# Fitting a minibinder to dihydrofolate reductase

The surface this binder covers, on dihydrofolate reductase from Lactobacillaceae, is built largely from loops and the helices beside them. One loop presents glycine, glutamine, tryptophan and histidine. Another stretch runs from the end of a helix into a loop where leucine and proline sit among positively charged arginines and a lysine.

The target sequence is: MLSLIWAEDANHLIGANGQLPWHLPADAKYFRQQTTGHTIIMGKQTWLSIGRPLPKRTNIVLSASLPSVDGVIMMRSLAGLTAYIHDHEEEDLFVIGGVRLYEALLPLADQLLITRIDATFAGDTTMPAIDTTVWQLADVQAHAADEKNQWPYRFETYRRRK

The starting minibinder, 84 residues long, is: MELPPVYENARELGLEEIEKEYGIDEDDVEVVWANPEPIGKYITRFKFEFYYEDENGEYDFHVQVLGNKKTGEVKLAYFKMEKV

This is the structural model for those sequences.
Amino acid sequence: MLSLIWAEDANHLIGANGQLPWHLPADAKYFRQQTTGHTIIMGKQTWLSIGRPLPKRTNIVLSASLPSVDGVIMMRSLAGLTAYIHDHEEEDLFVIGGVRLYEALLPLADQLLITRIDATFAGDTTMPAIDTTVWQLADVQAHAADEKNQWPYRFETYRRRK
Amino acid sequence: MELPPVYENARELGLEEIEKEYGIDEDDVEVVWANPEPIGKYITRFKFEFYYEDENGEYDFHVQVLGNKKTGEVKLAYFKMEKV
Repeated sequence: MLSLIWAEDANHLIGANGQLPWHLPADAKYFRQQTTGHTIIMGKQTWLSIGRPLPKRTNIVLSASLPSVDGVIMMRSLAGLTAYIHDHEEEDLFVIGGVRLYEALLPLADQLLITRIDATFAGDTTMPAIDTTVWQLADVQAHAADEKNQWPYRFETYRRRK
Repeated sequence: MELPPVYENARELGLEEIEKEYGIDEDDVEVVWANPEPIGKYITRFKFEFYYEDENGEYDFHVQVLGNKKTGEVKLAYFKMEKV
């Protein structure tokens, strides 16, 4: 199953200057719970932001230009990555960014895991609104703000309509 | 001469301090969050959260590093471990 996973603010913002404009520990925990023990797939810019393989996950980076890195499966083309996804269709694969990779793999995705943050931030990178003629909202887990999580948020699960 | 990216130097200093103080392998530590806050013409305060878990529990590391974007030099400003 191929999932795309991201968090966004009330205006579909997902990033500012290559980083998250918010600190939301509950979202970090949710991301870790969803992806640990599975495969994560990222583009060059997301890899450079993290700078290291995430532990307890198979790390795949799409880049034609980056040097090989121990602990990382380096995919040199979208065609190679697509072939890998098809060969591993029985596994849980998560695309973790960035925007260009989300856009490229959206046609192949089975599921979207989107965190909605009930706030607005300044930034430079947005996702398009979800096409609800293609994607059906299947689950929502809503949470109030608390001591460690400054804004209300919800975890939404979308599945492709038949 | 090219200066090293100050963000990367700041992140690596945080990871090195975790390994030095707790003996935790850098490769087992997750970078959870990072926030650059400019506080001067050349000085940025980087706030990091790192995560580690083993058989004994889960640990959050809250680290702040001052980075000089002109020189690439970094200095540890704050370090706290919190068992979750």

The binder meets this surface mainly with its first helix, its first two strands and nearby loops. All structures and outcomes here come from computer predictions of the interface, not from measurements. Every mutation is in the binder, and each mutant is made from and compared with the working design, the best one so far.

## Glu26Pro

Glu26Pro is predicted to boost binding. The glutamate, in a binder loop, lies against target Arg52 and forms a salt bridge with it, whereas proline only grazes that arginine. Binder Glu12 and Asp27 also pair with Arg52, so a third acid may be dispensable, and proline may help by stiffening the loop. This mutant becomes the working design.

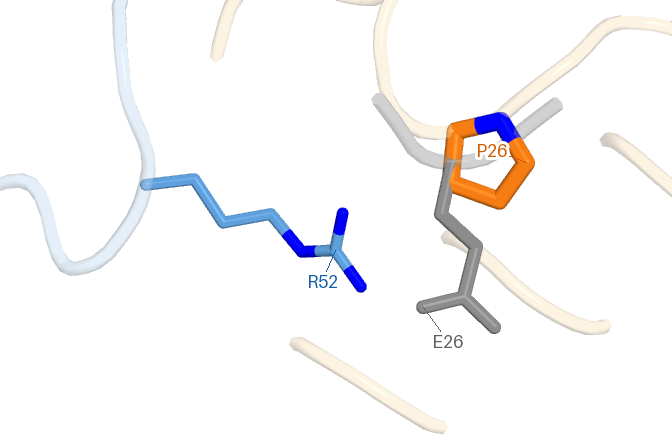
Glu26Pro beside target Arg52, with the old side chain in gray, the new one in orange and the target residue in blue. In every panel, a dashed line is a polar contact in that particular model; the discussion ignores those that don't recur across predictions.

## Pro36Trp

Pro36Trp, in the first strand, has a large positive predicted effect. In the working design, the proline has no consistent partner. Tryptophan rests against target Gly18 and Gln19, and its backbone hydrogen bonds to Gln19. A broad ring plausibly suits the exposed backbone around a glycine. Elsewhere, binder Leu3 and Arg11 gain contacts around target Leu48 and Ile50, while binder Glu30 loses its salt bridge to target Arg32. Trp36 is carried forward.

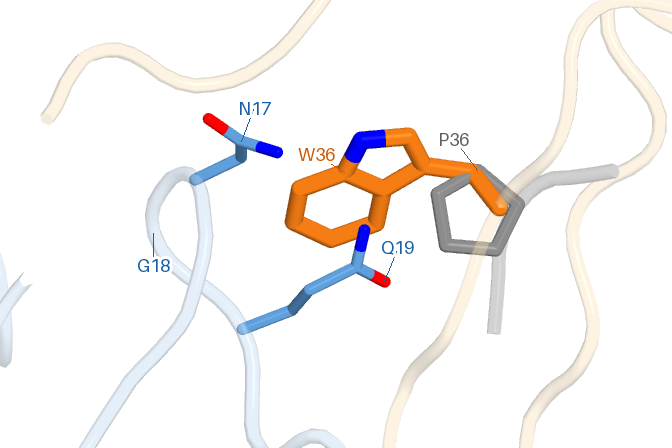
Pro36Trp with target Asn17, Gly18 and Gln19.

## Leu15Val, Val32Leu and Ala34Ile

Together, Leu15Val, Val32Leu and Ala34Ile are predicted to diminish binding sharply. Beforehand, Leu15 in the first helix leans on target Arg52, while the strand residues Val32 and Ala34 only brush the target. The mutant cannot be placed reliably, so its contacts are unknown. Larger strand residues may crowd the interface, but no single mutation can be blamed, and none is kept.

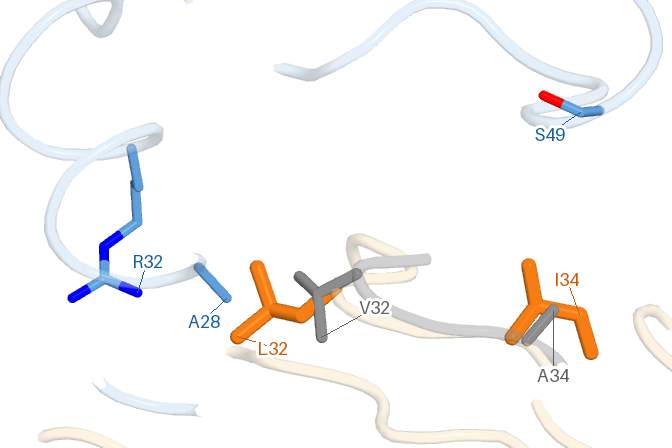
Val32Leu and Ala34Ile with target Ala28, Arg32 and Ser49.

## Glu58Met

Glu58Met scores below the working design and is dropped. The glutamate, in the third strand, sits just within reach of target Arg32, and methionine makes no lasting contact. So faint a contact explains little, although losing a negative charge near an arginine could matter.

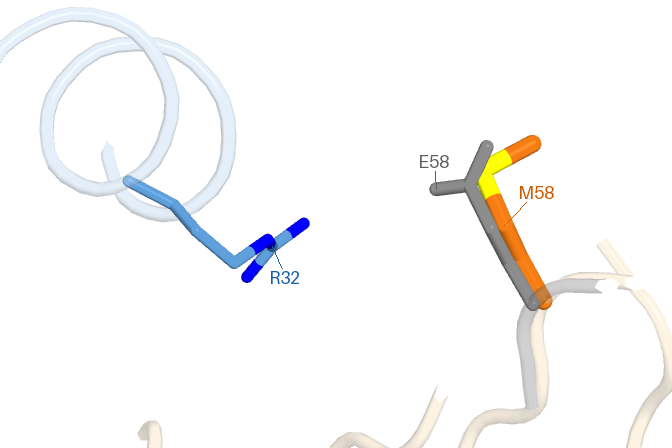
Glu58Met near target Arg32.

## Pro26Tyr, Glu30Gln and Trp33His

The combination of Pro26Tyr, Glu30Gln and Trp33His is predicted to be very harmful. In the working design, Glu30 forms a salt bridge with target Arg57 and lies against Leu54 and Pro55. Binder Trp33 touches target His23 and hydrogen bonds to the backbone of Trp22. The mutant yields no dependable arrangement of the complex and is discarded. The missing charge, the smaller ring at position 33 and a looser loop could each contribute.

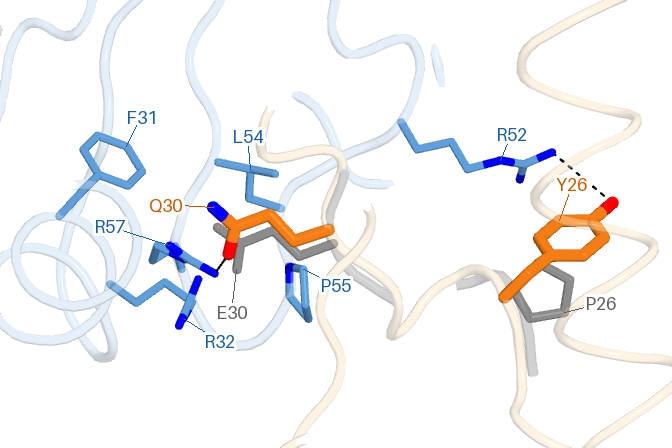
Glu30Gln and Pro26Tyr with target residues including Arg52, Leu54, Pro55 and Arg57.

## Arg11Thr, Leu15Glu and Asp28Trp

With Arg11Thr, Leu15Glu and Asp28Trp, the binder scores far below the working design. Arg11, in the first helix, hydrogen bonds to the backbone of target Leu48 and Ser49 and lies along Ile50 and Gly51. The short threonine keeps none of this. Binder Glu15 gains a salt bridge to target Arg52, but binder Glu12 loses its own. The new Trp28 settles against target Pro55 and Lys56, which apparently cannot offset the losses. The working design stands.

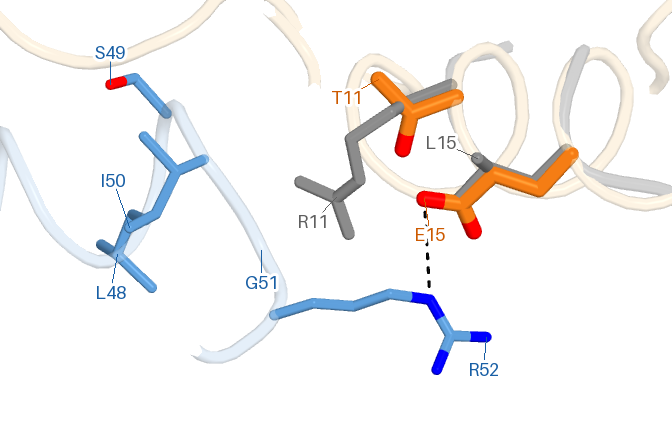
Arg11Thr and Leu15Glu along target Leu48 through Arg52.

## Trp36Gln

The predicted effect of Trp36Gln is negative. Glutamine only skims target Gln19, giving up the tryptophan's contact with target Gly18 and its backbone hydrogen bond. Binder Asn35 also loses its hydrogen bond to Gln19, and binder Leu3 shifts from target Leu48 to Gln19. This suggests that the ring itself matters, beyond simply replacing proline, so Trp36 stays.

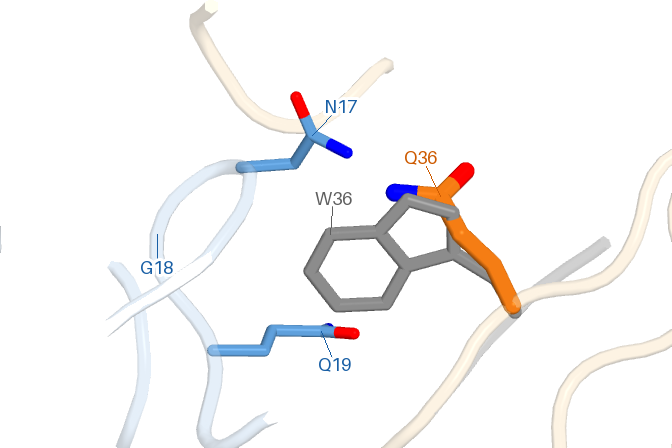
Trp36Gln with target Asn17, Gly18 and Gln19.

## Asn35Lys

Asn35Lys, in the first strand, is predicted to diminish binding. Asparagine hydrogen bonds to target Gln19, while lysine merely rests against it. A short amide probably matches the glutamine better than a long, charged side chain does. Binder Met1 gains a contact with target Asn17, but the mutant is not kept.

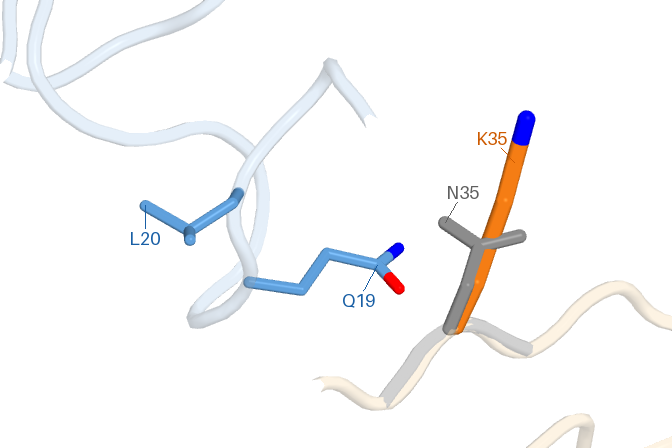
Asn35Lys beside target Gln19 and Leu20.

## Leu3Glu, Val29Phe and Glu30Met

Leu3Glu, Val29Phe and Glu30Met have a strongly negative predicted effect as a group. Leu3 normally sits against target Leu48 and Ser49, binder Val29 grazes target Pro55, and binder Glu30 pairs with target Arg57. The mutant's placement is too uncertain to read contacts from. Charging a hydrophobic contact, enlarging a loop residue and removing a salt bridge are all possible causes. All three mutations are left behind.

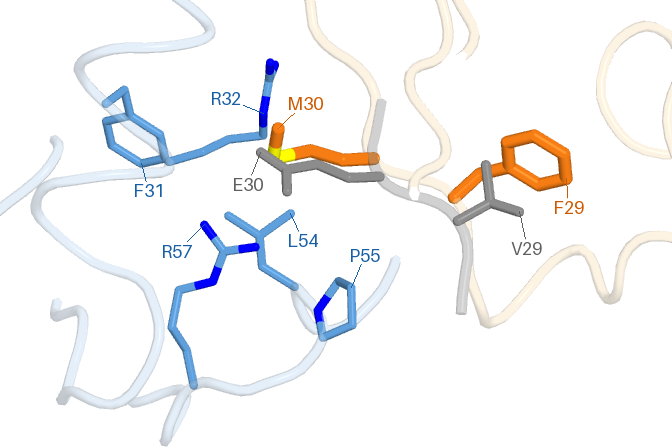
Glu30Met and Val29Phe with target residues including Leu54, Pro55 and Arg57.

## Glu30Tyr, Tyr51Glu and Lys70Asp

The mutant carrying Glu30Tyr, Tyr51Glu and Lys70Asp scores far below the working design and is set aside. Tyr30 still touches target Leu54 and Pro55 but cannot form the salt bridge to Arg57. In the binder's second strand, Glu51 replaces the tyrosine's packing against target Arg32 with a salt bridge. Binder loop position 70 has no stable target contact either way. Losing the Arg57 pairing is a plausible cause, though it is not isolated here.

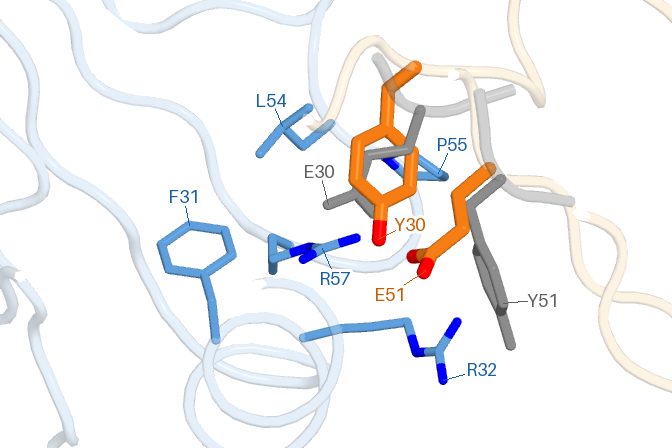
Glu30Tyr and Tyr51Glu with target Phe31, Arg32, Leu54, Pro55 and Arg57.

## Arg11Leu, Asp28Ile and Ala34Asn

Arg11Leu, Asp28Ile and Ala34Asn are jointly predicted to diminish binding greatly. Leucine cannot make the arginine's hydrogen bonds to the target backbone and hardly reaches target Ile50 and Gly51. Binder Ile28, like the aspartate, only brushes target Pro55. The new Asn34 hydrogen bonds to the backbone of target Ser49, while binder Trp36 loses touch with target Gly18. The loss of Arg11 is again a suspect, and the working design is unchanged.

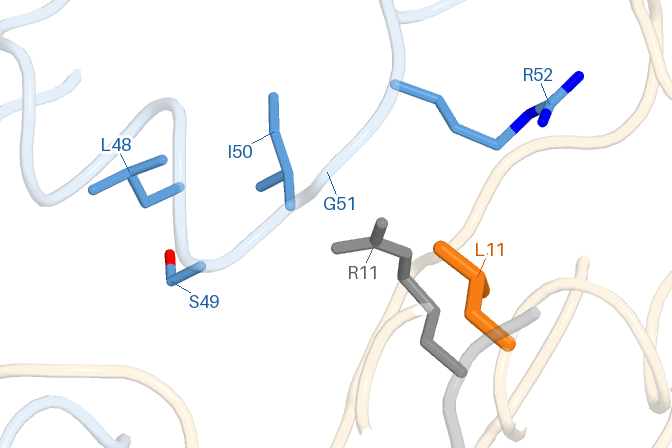
Arg11Leu along target Leu48 through Arg52.

## Tyr7Trp

Tyr7Trp, in the first helix, is predicted to be harmful. Both rings lie against target Ser49, but only tyrosine hydrogen bonds to its backbone. Binder Arg11 also loses its hydrogen bond to target Leu48 and its contact with Ile50, suggesting that the bulkier ring disturbs its neighbor one helical turn away. Tyr7 is retained.

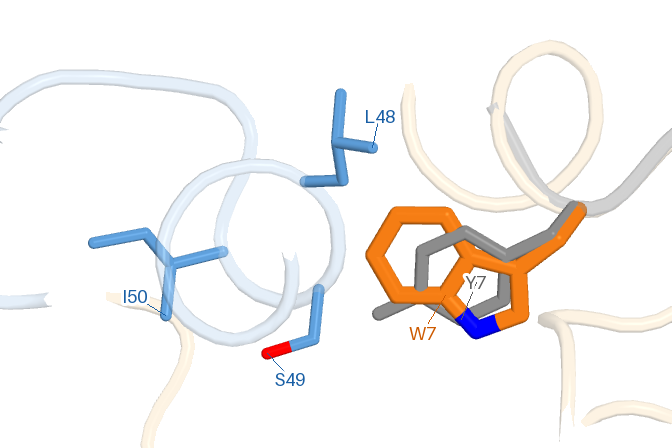
Tyr7Trp with target Leu48, Ser49 and Ile50.

## Val31Leu

Val31Leu, in the first strand, is predicted to be helpful. Valine sits against target Ile50, whereas leucine makes only glancing contact with target Ser49 and Ile50, so the contacts do not explain the gain. Leu31 joins the working design.

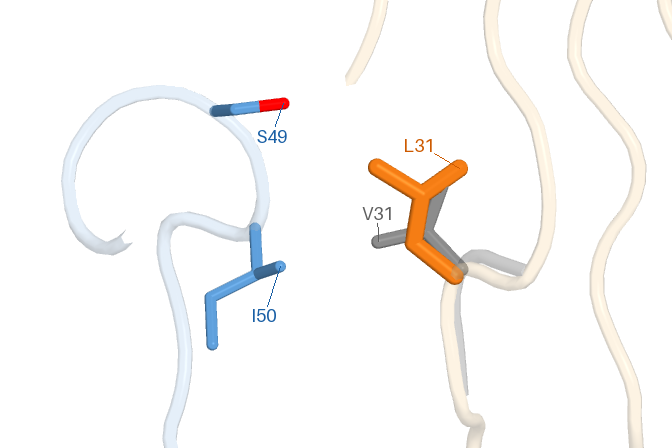
Val31Leu beside target Ser49 and Ile50.

## Met1Gln, Asn9Leu and Val32Ser

Combining Met1Gln, Asn9Leu and Val32Ser gives a mutant that scores above the working design. Met1 lies against target Asn17 and Gly18, while glutamine instead hydrogen bonds to target Asp124. Binder helix position 9 has no regular partner before or after, and Ser32, like valine, just skims target Ala28 and Arg32. Binder Glu30 gains contact with target Arg32, and binder Trp33 with target Leu20 and Trp22. The new hydrogen bond or a closer fit of the strand could be responsible. All three mutations are carried forward.

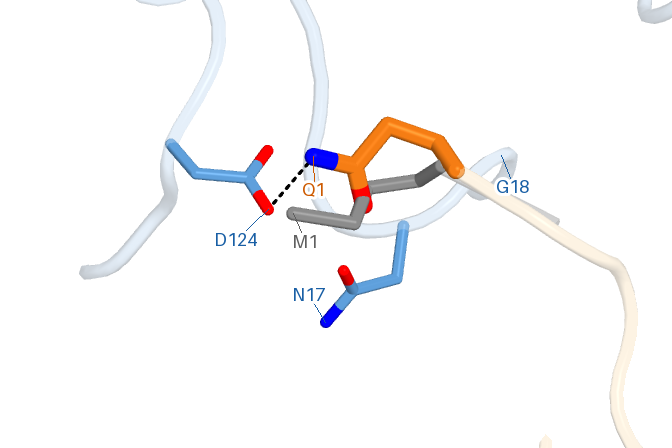
Met1Gln with target Asn17, Gly18 and Asp124.

## Ser32Trp, Trp36Asn and Tyr51Arg

The predicted effect of Ser32Trp, Trp36Asn and Tyr51Arg is severely negative. No trustworthy bound structure emerges, leaving only the old contacts as clues. The mutations add bulk near target Ala28, remove the ring covering target Gly18 and Gln19, and put a positive charge where tyrosine meets target Arg32. Any of these could hurt, and none is adopted.

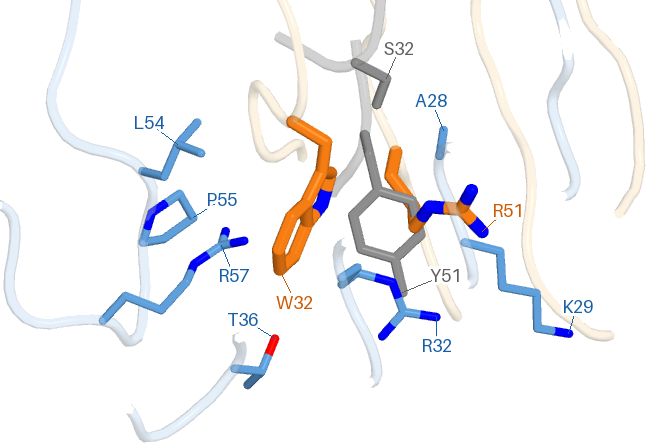
Ser32Trp and Tyr51Arg with target residues including Ala28, Lys29, Arg32 and Arg57.

## Leu31Ile

Leu31Ile scores about level with the working design. Isoleucine makes fuller contact with target Ile50 than leucine does, while binder Trp33 loses its packing against target Leu20 and Trp22. As with valine, closer contact with Ile50 brings no evident advantage. Leu31 stays.

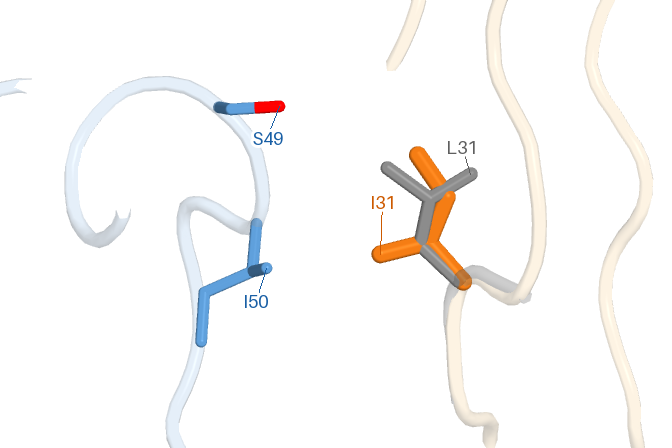
Leu31Ile beside target Ser49 and Ile50.

## Asp27Asn

Asp27Asn is predicted to be harmless, though no improvement. This loop residue trades its salt bridge with target Arg52 for a hydrogen bond, so a neutral polar partner seems sufficient. Binder Glu53 also loses its salt bridge to target Lys56, and binder Trp33 its packing against target Leu20 and Trp22. The working design keeps Asp27.

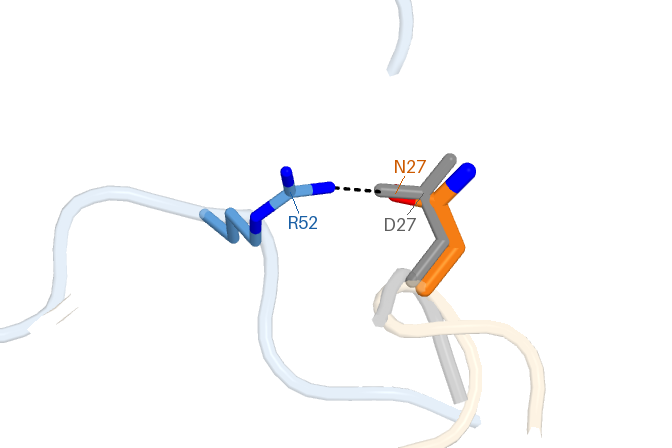
Asp27Asn beside target Arg52.

## Glu82Lys

The predicted effect of Glu82Lys is neutral. Reversing this charge in the fourth strand removes a salt bridge to target Lys148, which suggests that the pairing contributes little. Elsewhere, binder Gln1 gains contact with target Gly18, while binder Glu30 and Trp33 lose some packing. The mutation is not carried forward.

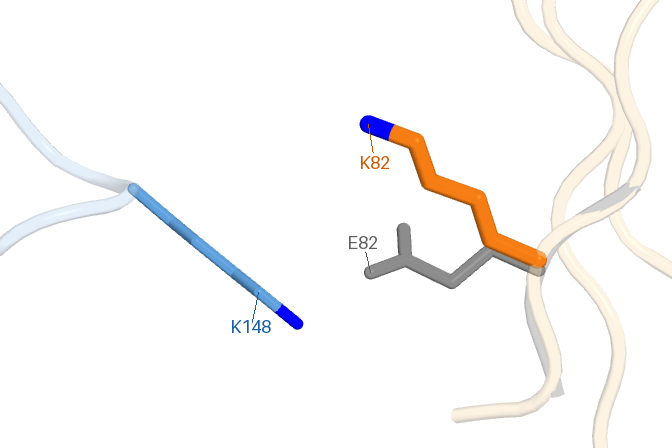
Glu82Lys near target Lys148.

## The final design

The best design carries Met1Gln, Asn9Leu, Glu26Pro, Val31Leu, Val32Ser and Pro36Trp. It scores far above the starting design, and its interface is predicted with confidence.

Its sequence is: QELPPVYELARELGLEEIEKEYGIDPDDVELSWANWEPIGKYITRFKFEFYYEDENGEYDFHVQVLGNKKTGEVKLAYFKMEKV

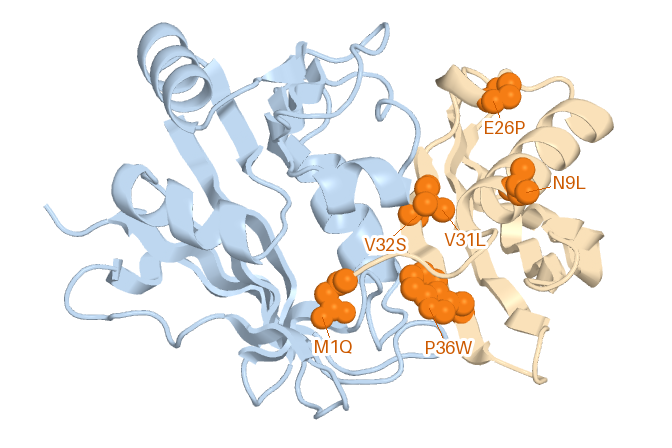
The final complex, with the target in pale blue, the binder in pale orange and side chains that differ from the start as orange spheres.

## What this target wants from a binder

The clearest evidence comes from single mutations. Against target Gly18 and Gln19, the predictions favor tryptophan at binder position 36 and a short hydrogen-bonding amide at 35. They favor tyrosine at 7, bonding to target Ser49, along with proline at 26, leucine or isoleucine at 31, and glutamate over methionine at 58.

Grouped mutations point less directly to arginine at binder position 11, reaching the backbone of target Leu48 and Ser49, and glutamate at 30, pairing with target Arg57. Binder Leu3, Leu15, Trp33 and Tyr51 supply hydrophobic and aromatic contacts that also look worth preserving, although none is tested alone.

The predictions argue against shortening Arg11, neutralizing Glu30, enlarging Tyr7 or removing the ring at 36, and more tentatively against bulk at 32 and 34. They do not reward every salt bridge: those from binder positions 26, 27 and 82 can each go without a predicted cost. What they favor is a binder that fits the target's exposed backbone, with well-placed rings and hydrogen bonds.